The target was tail completion protein Z from Escherichia phage lambda.

Target sequence: MAIKGLEQAVENLSRISKTAVPGAAAMAINRVASSAISQSASQVARETKVRRKLVKERARLKRATVKNPQARIKVNRGDLPVIKLGNARVVLSRRRRRKKGQRSSLKGGGSVLVVGNRRIPGAFIQQLKNGRWHVMQRVAGKNRYPIDVVKIPMAVPLTTAFKQNIERIRRERLPKELGYALQHQLRMVIKR

Starting binder sequence: DEEELEELQKRFQKKYKKASEKEKKELFKEFIKELAKFLSSLFKGEEKKNKNGDKIEIVFFLA

Predicted complex (target, then binder):
């Protein structure tokens, strides 16, 4: 743009800076928050062996705006039912394929439930009262009929990853993202 | 902190008035970088948990 626009901006620097800051903050915050979600989802997916899409959908971003230049990241850190990993199936032990009648010091095989990349001995699939299917497992050491839904703990990996990545990306990226956002907003203010 | 922002702006304006035309664009770019660093230092993050602790909110904002 013309030299006149720059001279006008410098002459009115305090006013123009105050006008541009909320929009620049919103832009920069939203880019940092989006990057933190993306990187945290990838990290947690690696750590938990849960596919990234399932991890990422636990995080919701309420974007910053010019009127409210703050972002909120809401993270569901509840356990993940393993049925969600998909393709749950029961696999018979290979020891059940031994010759009929052959005596063995190893007991005949049990079943193993396979779901995603996990193997859960003794687990089974059951439909609950709410109509949903789940992978179930008996609770060891109980003298009654307790069975639990098999779930992956998510609280620690999600909390740790989001806290670490938000702080790291803020430290590493926010000054640069703000610089770009300020340049953009100042061009918009000067032209108008 | 508004004092610090005003000091930054005044320091830039003094340099800008003395600068040649060739230097003026670079000085403005440097000012934007310094303003960005200053604003970045004002950002804060807060964590909130619901009553059950199965959800967290991380709020990121300019202080």
């Amino acid at each position: 743009m013309a030299i006149k626009g720059l001279e006008q901006a410098v002459e009115n620097l305090s006013r123009i800076s105050k006008t541009a800051v909320p929009g620049a903050a919103a832009m920069a915050i939203n880019r940092v928050a989006s990057s933190a979600i993306s990187q945290s989802a990838s990290q947690v997916a690696r750590e938990t062996k849960v596919r990234r899409k399932l991890v990422k959908e636990r995080a919701r971003l309420k974007r910053a705006t010019v009127k409210n230049p703050q972002a909120r990241i809401k993270v569901n850190r509840g356990d993940l039912p393993v049925i969600k990993l998909g393709n749950a199936r029961v696999v018979l032990s290979r020891r059940r394929r031994r010759k009929k009648g052959q005596r063995s010091s190893l007991k005949g095989g049990g079943s193993v439930l396979v779901v995603g990349n996990r193997r859960i001995p003794g687990a089974f699939i059951q439909q609950l009262k709410n109509g949903r299917w789940h992978v179930m497992q008996r609770v060891a050491g109980k003298n009654r009929y307790p069975i639990d839904v098999v779930k992956i703990p998510m609280a620690v990996p999600l909390t740790t990853a989001f806290k670490q990545n938000i702080e790291r990306i803020r430290r590493e990226r926010l000054p640069k993202e703000l610089g770009y956002a300020l340049q953009h907003q100042l061009r918009m203010v000067i032209k108008r | 902190d508004e004092e610090e922002l005003e000091e930054l702006q005044k320091r830039f304006q003094k340099k800008y008035k003395k600068a040649s035309e060739k230097e003026k664009k670079e000085l403005f770019k440097e000012f934007i970088k310094e303003l960005a660093k200053f604003l970045s230092s004002l950002f804060k993050g807060e964590e909130k948990k619901n009553k059950n602790g199965d959800k967290i909110e991380i709020v990121f904002f300019l202080a």

All structures and binding effects described here were predicted by computation, and none was measured in an experiment.

## Variant 1: Q9N

Q9N shortened a glutamine in the binder's first helix that lay against target L13 and S14. Relative to the starting design, which served as the running best, the mutation was predicted to be detrimental to binding and was dropped. N9 still touched target L13 but no longer reached S14, suggesting that the shorter amide fitted less well in this setting.

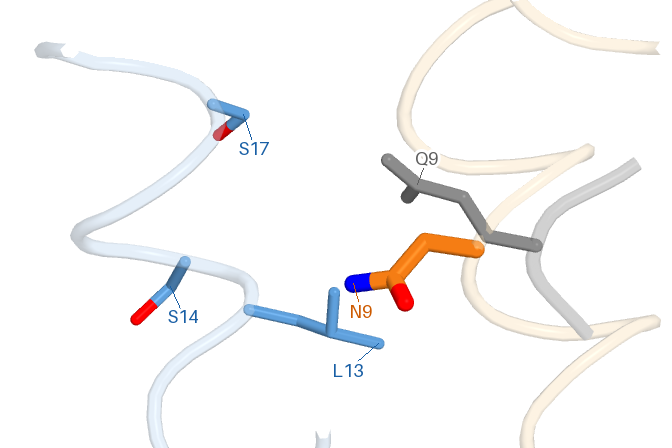
Q9N is shown beside target L13, S14 and S17, with the old side chain in gray, the new one in orange and target residues in blue. These views use one predicted model apiece and draw its polar contacts as dashes; the description keeps to bonds found in a majority of the models.

## Variant 2: F43M/I58L

F43M/I58L altered both binder strands: F43 had contacted target A25, I29, L174 and L178, while I58 had touched target I166 and paired with the I73 backbone. The mutations left an equally good binder in the prediction and were not adopted. Both replacements kept those contacts, and L58 added target F162. These sites apparently tolerated other hydrophobic side chains.

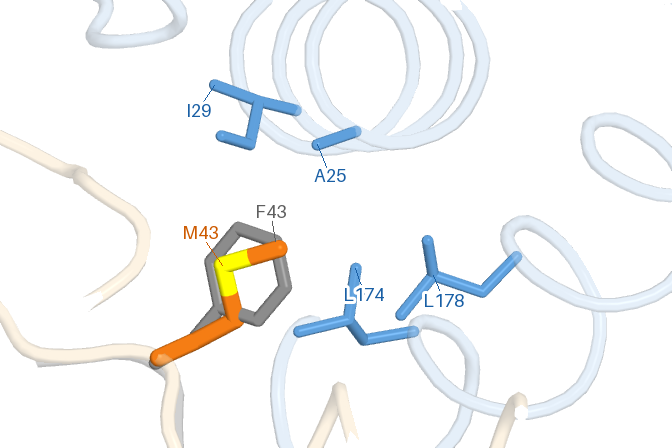
F43M is shown among target A25, I29, L174 and L178.

## Variant 3: Q9N/E47R

Q9N/E47R shortened the side chain facing target L13 and S14 and reversed the charge of a first-strand residue that had formed a salt bridge with target K163. With these mutations, the modelled complex seemed more loosely bound, and the running best stood. N9 only grazed target L13, and R47 placed a positive charge near K163. Repulsion plausibly contributed, although Q9N had already been unfavorable alone.

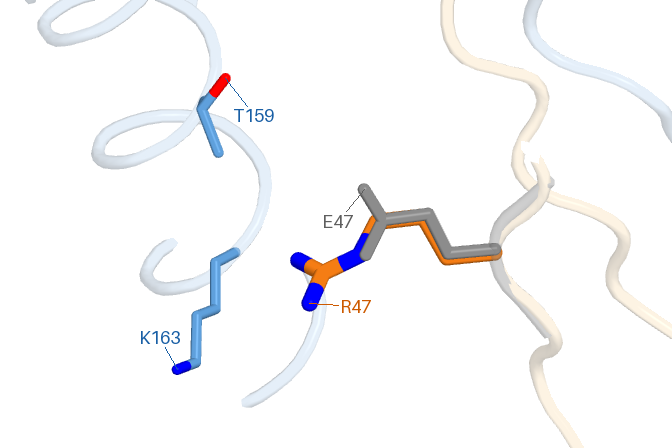
E47R is shown near target T159 and K163.

## Variant 4: Q9S/F31D

Q9S/F31D replaced a residue in each binder helix; both had touched target L13, and Q9 also S14. The prediction flagged the variant as probably far looser than the running best, and it was discarded. The binder could not be placed reliably, so its new contacts were unknown. Putting a carboxylate against a leucine was a plausible cause, but neither mutation was tested separately.

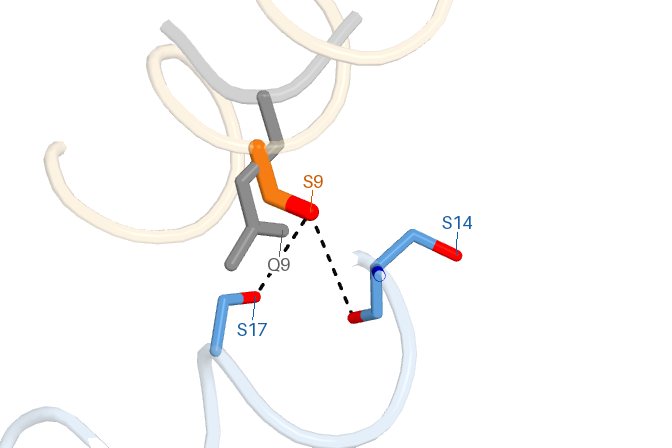
Q9S is shown with target S14 and S17, with the old binder overlaid on the new pose.

## Variant 5: S40E

S40E introduced a charge in the binder's second helix, where serine had rested against target L174 and P175. It was predicted to harm binding relative to the running best and was not kept. E40 retained those contacts and gained a hydrogen bond to target R170 involving the backbone, but binder F43 lost target I29 and L178. Poorer hydrophobic packing nearby may have outweighed the new bond.

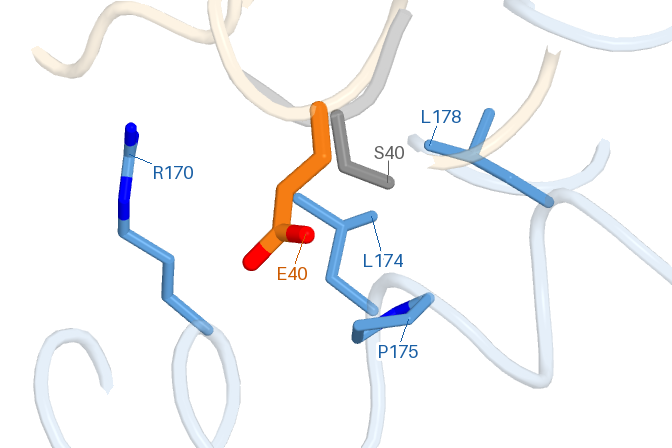
S40E is shown beside target R170, L174, P175 and L178.

## Variant 6: Q9T

Q9T placed a small, branched polar residue where the binder's glutamine had met target L13 and S14. It left predicted binding about as strong as before, and Q9 stayed. T9 touched both target residues, which may explain why it was tolerated where asparagine had not been.

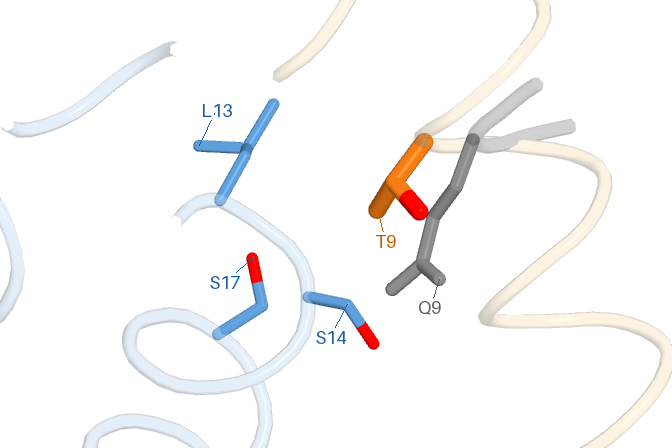
Q9T is shown with target L13, S14 and S17.

## Variant 7: A36V/K55G

A36V/K55G enlarged a second-helix residue touching target L178 and removed a second-strand side chain that had only brushed target V75, N76 and R77. With both mutations, the computed complex seemed more loosely bound, so neither was retained. V36 added target P175, while G55 remained marginally in contact. Valine is less suited to helices than alanine, and glycine makes strands more flexible, so either could have been responsible.

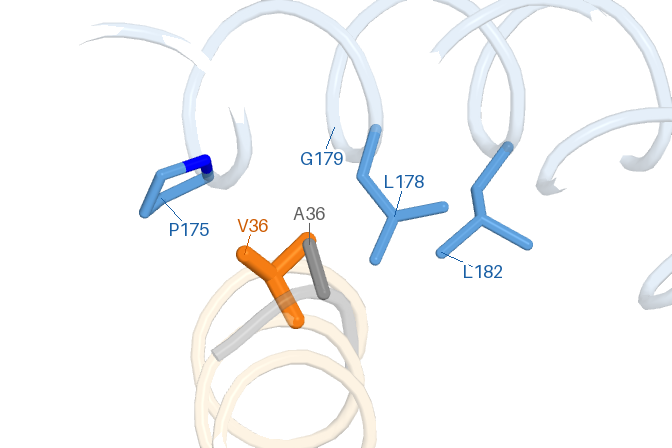
A36V is shown near target P175, L178, G179 and L182.

## Variant 8: F12K

F12K replaced a first-helix aromatic ring that had covered target V10 and L13. The variant was predicted to bind far more loosely than the running best and was rejected. K12 made no persistent target contact, and neighboring binder residues Q9 and Y16 lost target L13 and L6, respectively. A charged side chain apparently could not stand in for the ring on this hydrophobic helix face.

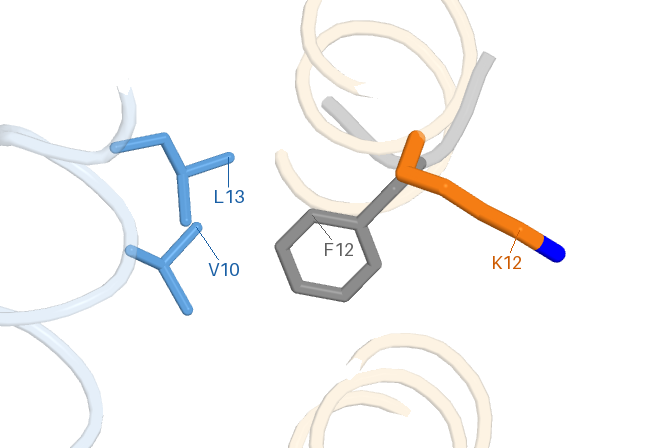
F12K is shown beside target V10 and L13.

## Variant 9: Y16A/I56T

Y16A/I56T affected separate parts of the interface. Binder Y16 had contacted target L6, E7 and V10 and hydrogen-bonded to E7; binder I56 had paired with the target V75 backbone and touched V75, R77 and T159. The combination was expected to be detrimental to binding and was dropped. The binder shifted, with A16 keeping only target V10 and T56 moving to R77 and G78. Lost nonpolar surface at either site could have caused the decline.

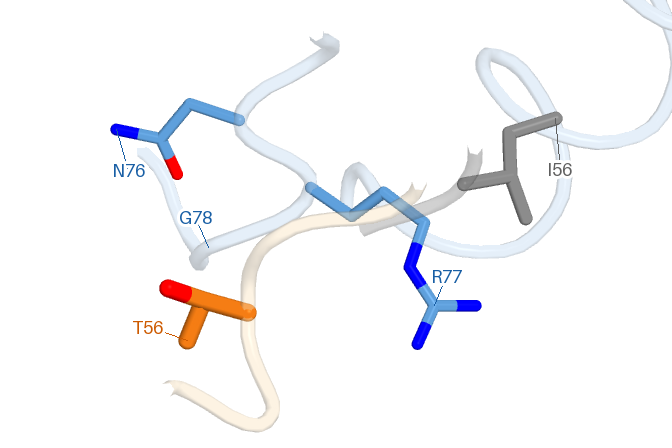
I56T is shown with target N76, R77 and G78, with the old binder overlaid on the new pose.

## Variant 10: F61Q

F61Q exchanged a second-strand ring lying against target Q70 for an amide. It left a weaker predicted binder, so F61 remained. Q61 kept the contact and added a hydrogen bond to target Q70. That bond, presumably competing with water, may have been worth less than the ring's broad surface.

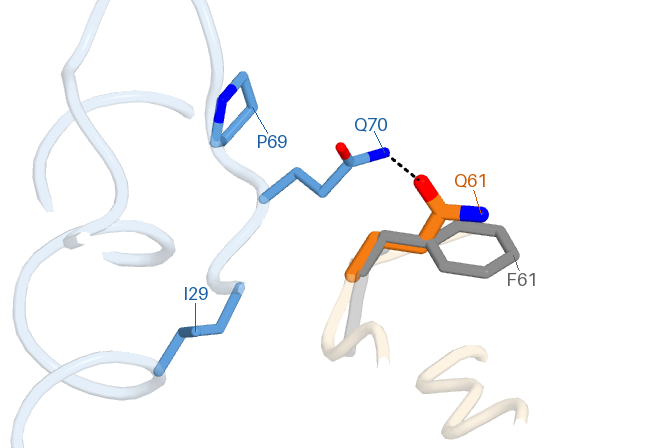
F61Q is shown near target I29, P69 and Q70.

## Variant 11: I56L

I56L moved the branch point of the second-strand side chain that had touched target V75, R77 and T159. With leucine, the modelled complex seemed about as tightly bound, and the running best was unchanged. L56 lost its packing against target V75 but kept the backbone pairing and the other contacts, which apparently sufficed.

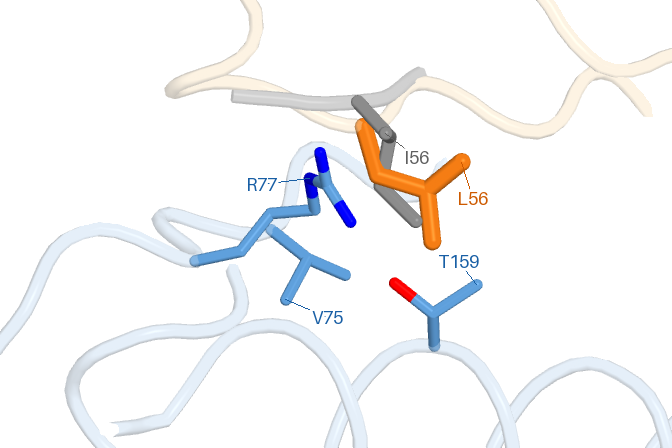
I56L is shown beside target V75, R77 and T159.

## Variant 12: K25I/F28V

K25I/F28V changed the binder's second helix, where K25 had grazed target L6 and F28 had bridged target L6 and L186. The prediction marked the pair as probably looser than the running best, and it was set aside. I25 scarcely reached target I3, and V28 retained only L6. Valine may have been too short to span the site, although an effect of K25I could not be excluded.

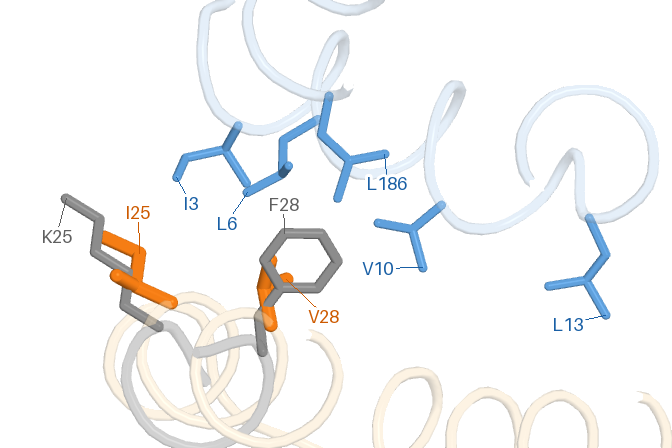
F28V and K25I are shown with target I3, L6, V10, L13 and L186.

## Variant 13: F28M/L35Q

F28M/L35Q replaced the same ring between target L6 and L186, along with a second-helix leucine touching target L182. The pair was predicted to be roughly neutral for binding and was not carried forward. M28 reached both target leucines, and Q35 still met L182. The contrast with valine suggested that reach mattered more than aromaticity at binder position 28.

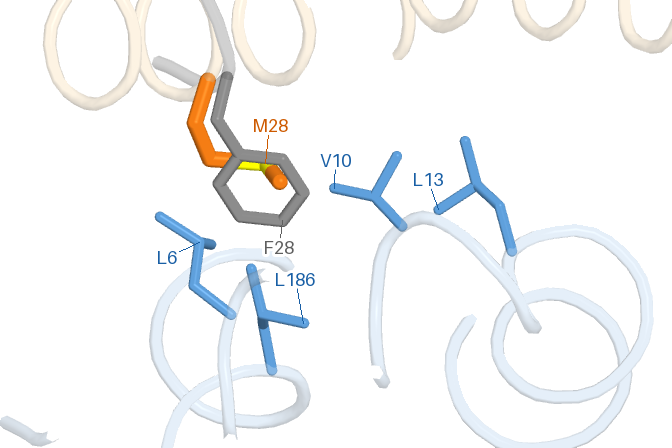
F28M is shown among target L6, V10, L13 and L186.

## Variant 14: F31Y/I56L

F31Y/I56L added a hydroxyl to the second-helix ring touching target L13 and repeated the strand mutation beside target V75, R77 and T159. The pair left a stronger predicted binder, which became the running best. Y31 kept target L13 and hydrogen-bonded to S17, while L56 maintained its backbone pairing with target V75 and its contact with R77. Because I56L alone had been neutral, the gain probably came from the tyrosine, either by itself or in combination with the leucine.

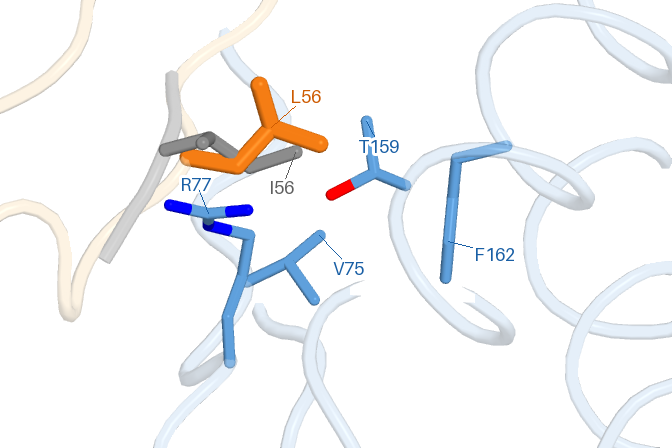
I56L is shown with target V75, R77, T159 and F162.

## Variant 15: K37A

K37A removed a second-helix lysine that had no lasting contact with the target. With alanine, the computed complex seemed more loosely bound than the F31Y/I56L running best, so K37 was kept. A37 likewise made no stable contact, and the scattered changes elsewhere did not explain the result.

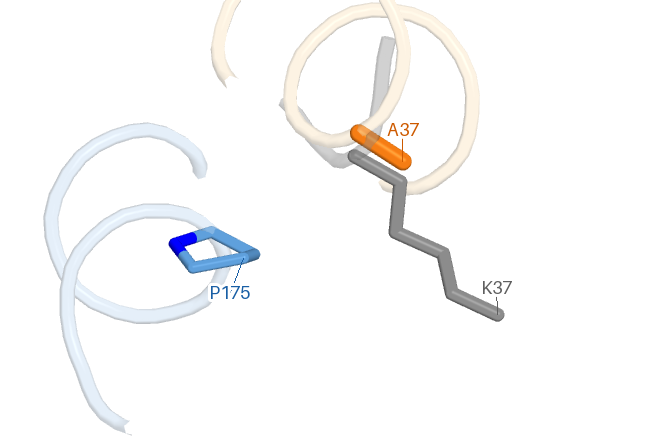
K37A is shown with target P175.

## Variant 16: S40Y/E57D

S40Y/E57D enlarged the binder serine beside target L174 and P175 and shortened a second-strand acid that had formed a salt bridge with target R72 and touched K74. The variant was predicted to be slightly tighter than the running best and replaced it. Y40 kept the serine's contacts while lying against and hydrogen-bonding to target R170, and D57 preserved the glutamate's interactions. Binder Y31, however, lost its bond to target S17. The added ring was a plausible source of the small gain, but it was not tested alone.

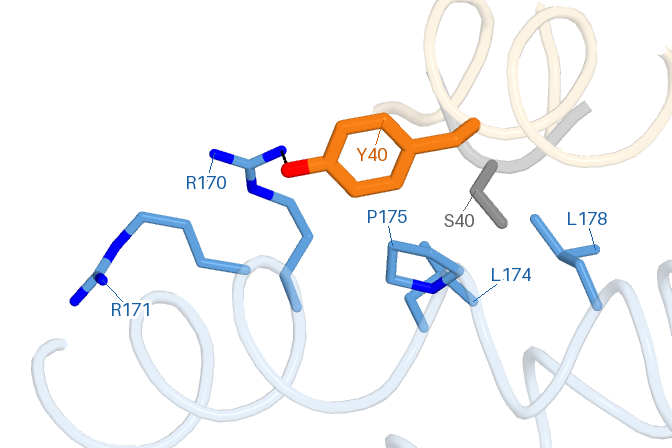
S40Y is shown among target R170, R171, L174, P175 and L178.

## Variant 17: Q9N

Q9N was applied to the updated running best, in which binder Q9 touched target L13 and hydrogen-bonded to S14. The mutation was predicted to be slightly beneficial for binding and was carried forward. N9 kept target L13 and bonded to S17, while binder E6 gained a hydrogen bond to target S14 and a salt bridge with K18. Since the same mutation had been unfavorable in the starting design, its value apparently depended on the intervening mutations, which may have allowed this polar network to form.

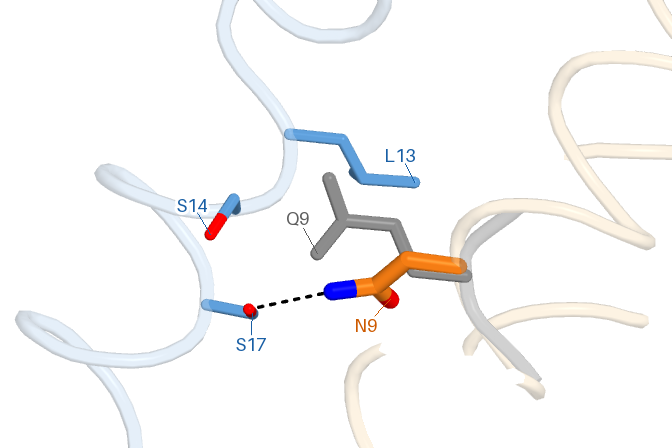
Q9N is shown beside target L13, S14 and S17.

## Variant 18: K55L/D57Y

K55L/D57Y removed charges from the binder's second strand. K55 had made a backbone-mediated hydrogen bond to target R77, and D57 had formed the salt bridge with target R72 and touched K74. The mutations left a weaker predicted binder and were rejected. L55 now paired with the target V75 backbone and touched R77 and T159, while Y57 paired with target I73 and contacted F162, K163 and I166. Those backbone partners had belonged to binder positions 56 and 58, suggesting that the strand slipped by one residue to bury the new side chains, at the cost of the salt bridge.

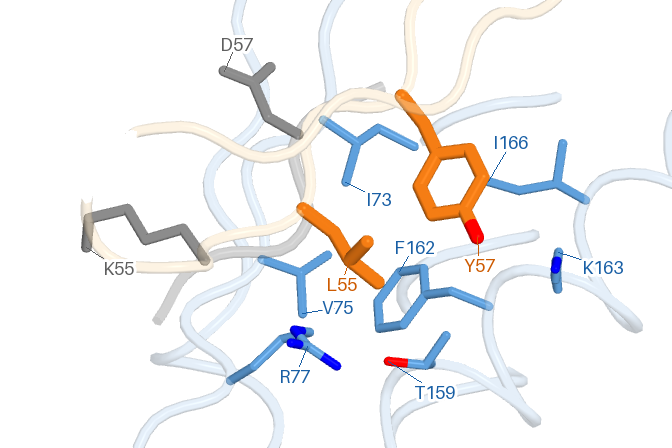
D57Y and K55L are shown with target I73, V75, R77, T159, F162, K163 and I166, with the old binder overlaid on the new pose.

## Variant 19: V59T

V59T introduced a hydroxyl into a second-strand side chain that had touched target Q70 and R72. With threonine, the modelled complex seemed about as tightly bound, and V59 was retained. T59 kept only target Q70, but its similar shape and preference for strands probably limited the effect.

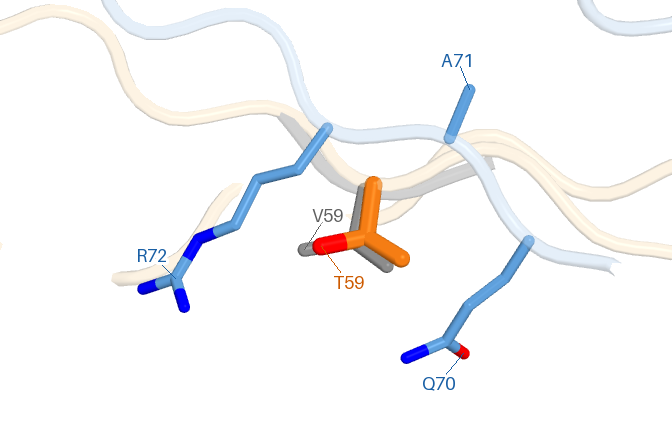
V59T is shown near target Q70, A71 and R72.

## Overall design and target preferences

The best design carried Q9N/F31Y/S40Y/I56L/E57D. It was predicted to bind far better than the starting design, with a confidently modelled interface.

Final binder sequence: DEEELEELNKRFQKKYKKASEKEKKELFKEYIKELAKFLYSLFKGEEKKNKNGDKLDIVFFLA

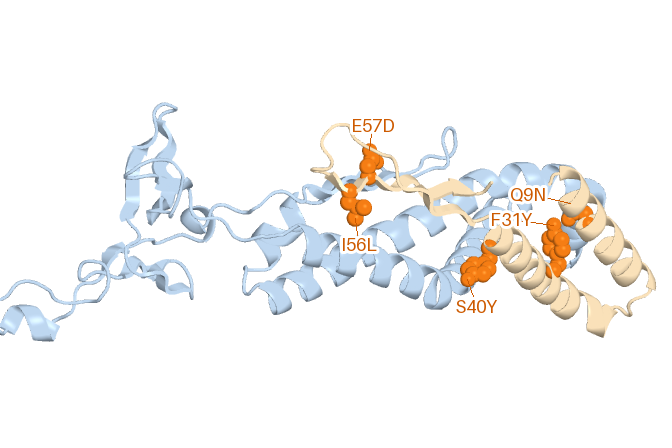
The whole final complex is shown with the target in pale blue, the binder in pale orange and the side chains that differ from the start as orange spheres.

The predictions favored large hydrophobic or aromatic side chains at binder positions 12, 16, 28 and 31, covering target L6, V10 and L13. The evidence was clearest for F12, which was mutated alone. Methionine was tolerated at position 28, and tyrosine was preferred at 31. Binder I32, L35, A36, L39 and F43 extended this surface across target L174, L178, L182 and L186. At its edges, the favored design placed Y40 against target R170 and the polar E6 and N9 against target S14, S17 and K18, although asparagine helped only in the later background.

The predictions also favored a binder strand paired with the target backbone at V75, I73 and A71. That strand carried hydrophobic residues at positions 56, 58 and 60, an acid at 57 facing target R72, and a ring at 61 against target Q70. On the neighboring binder strand, E47 complemented target K163.

The largest predicted losses came in variants that placed a charge against the target's V10 and L13 patch. The predictions also disfavored glutamate at binder position 40, glutamine at 61 and, for unclear reasons, alanine at 37. Paired mutations argued more tentatively against shrinking binder residues 16 or 28, reversing the charge at 47, or making strand substitutions that could loosen or shift the backbone pairing.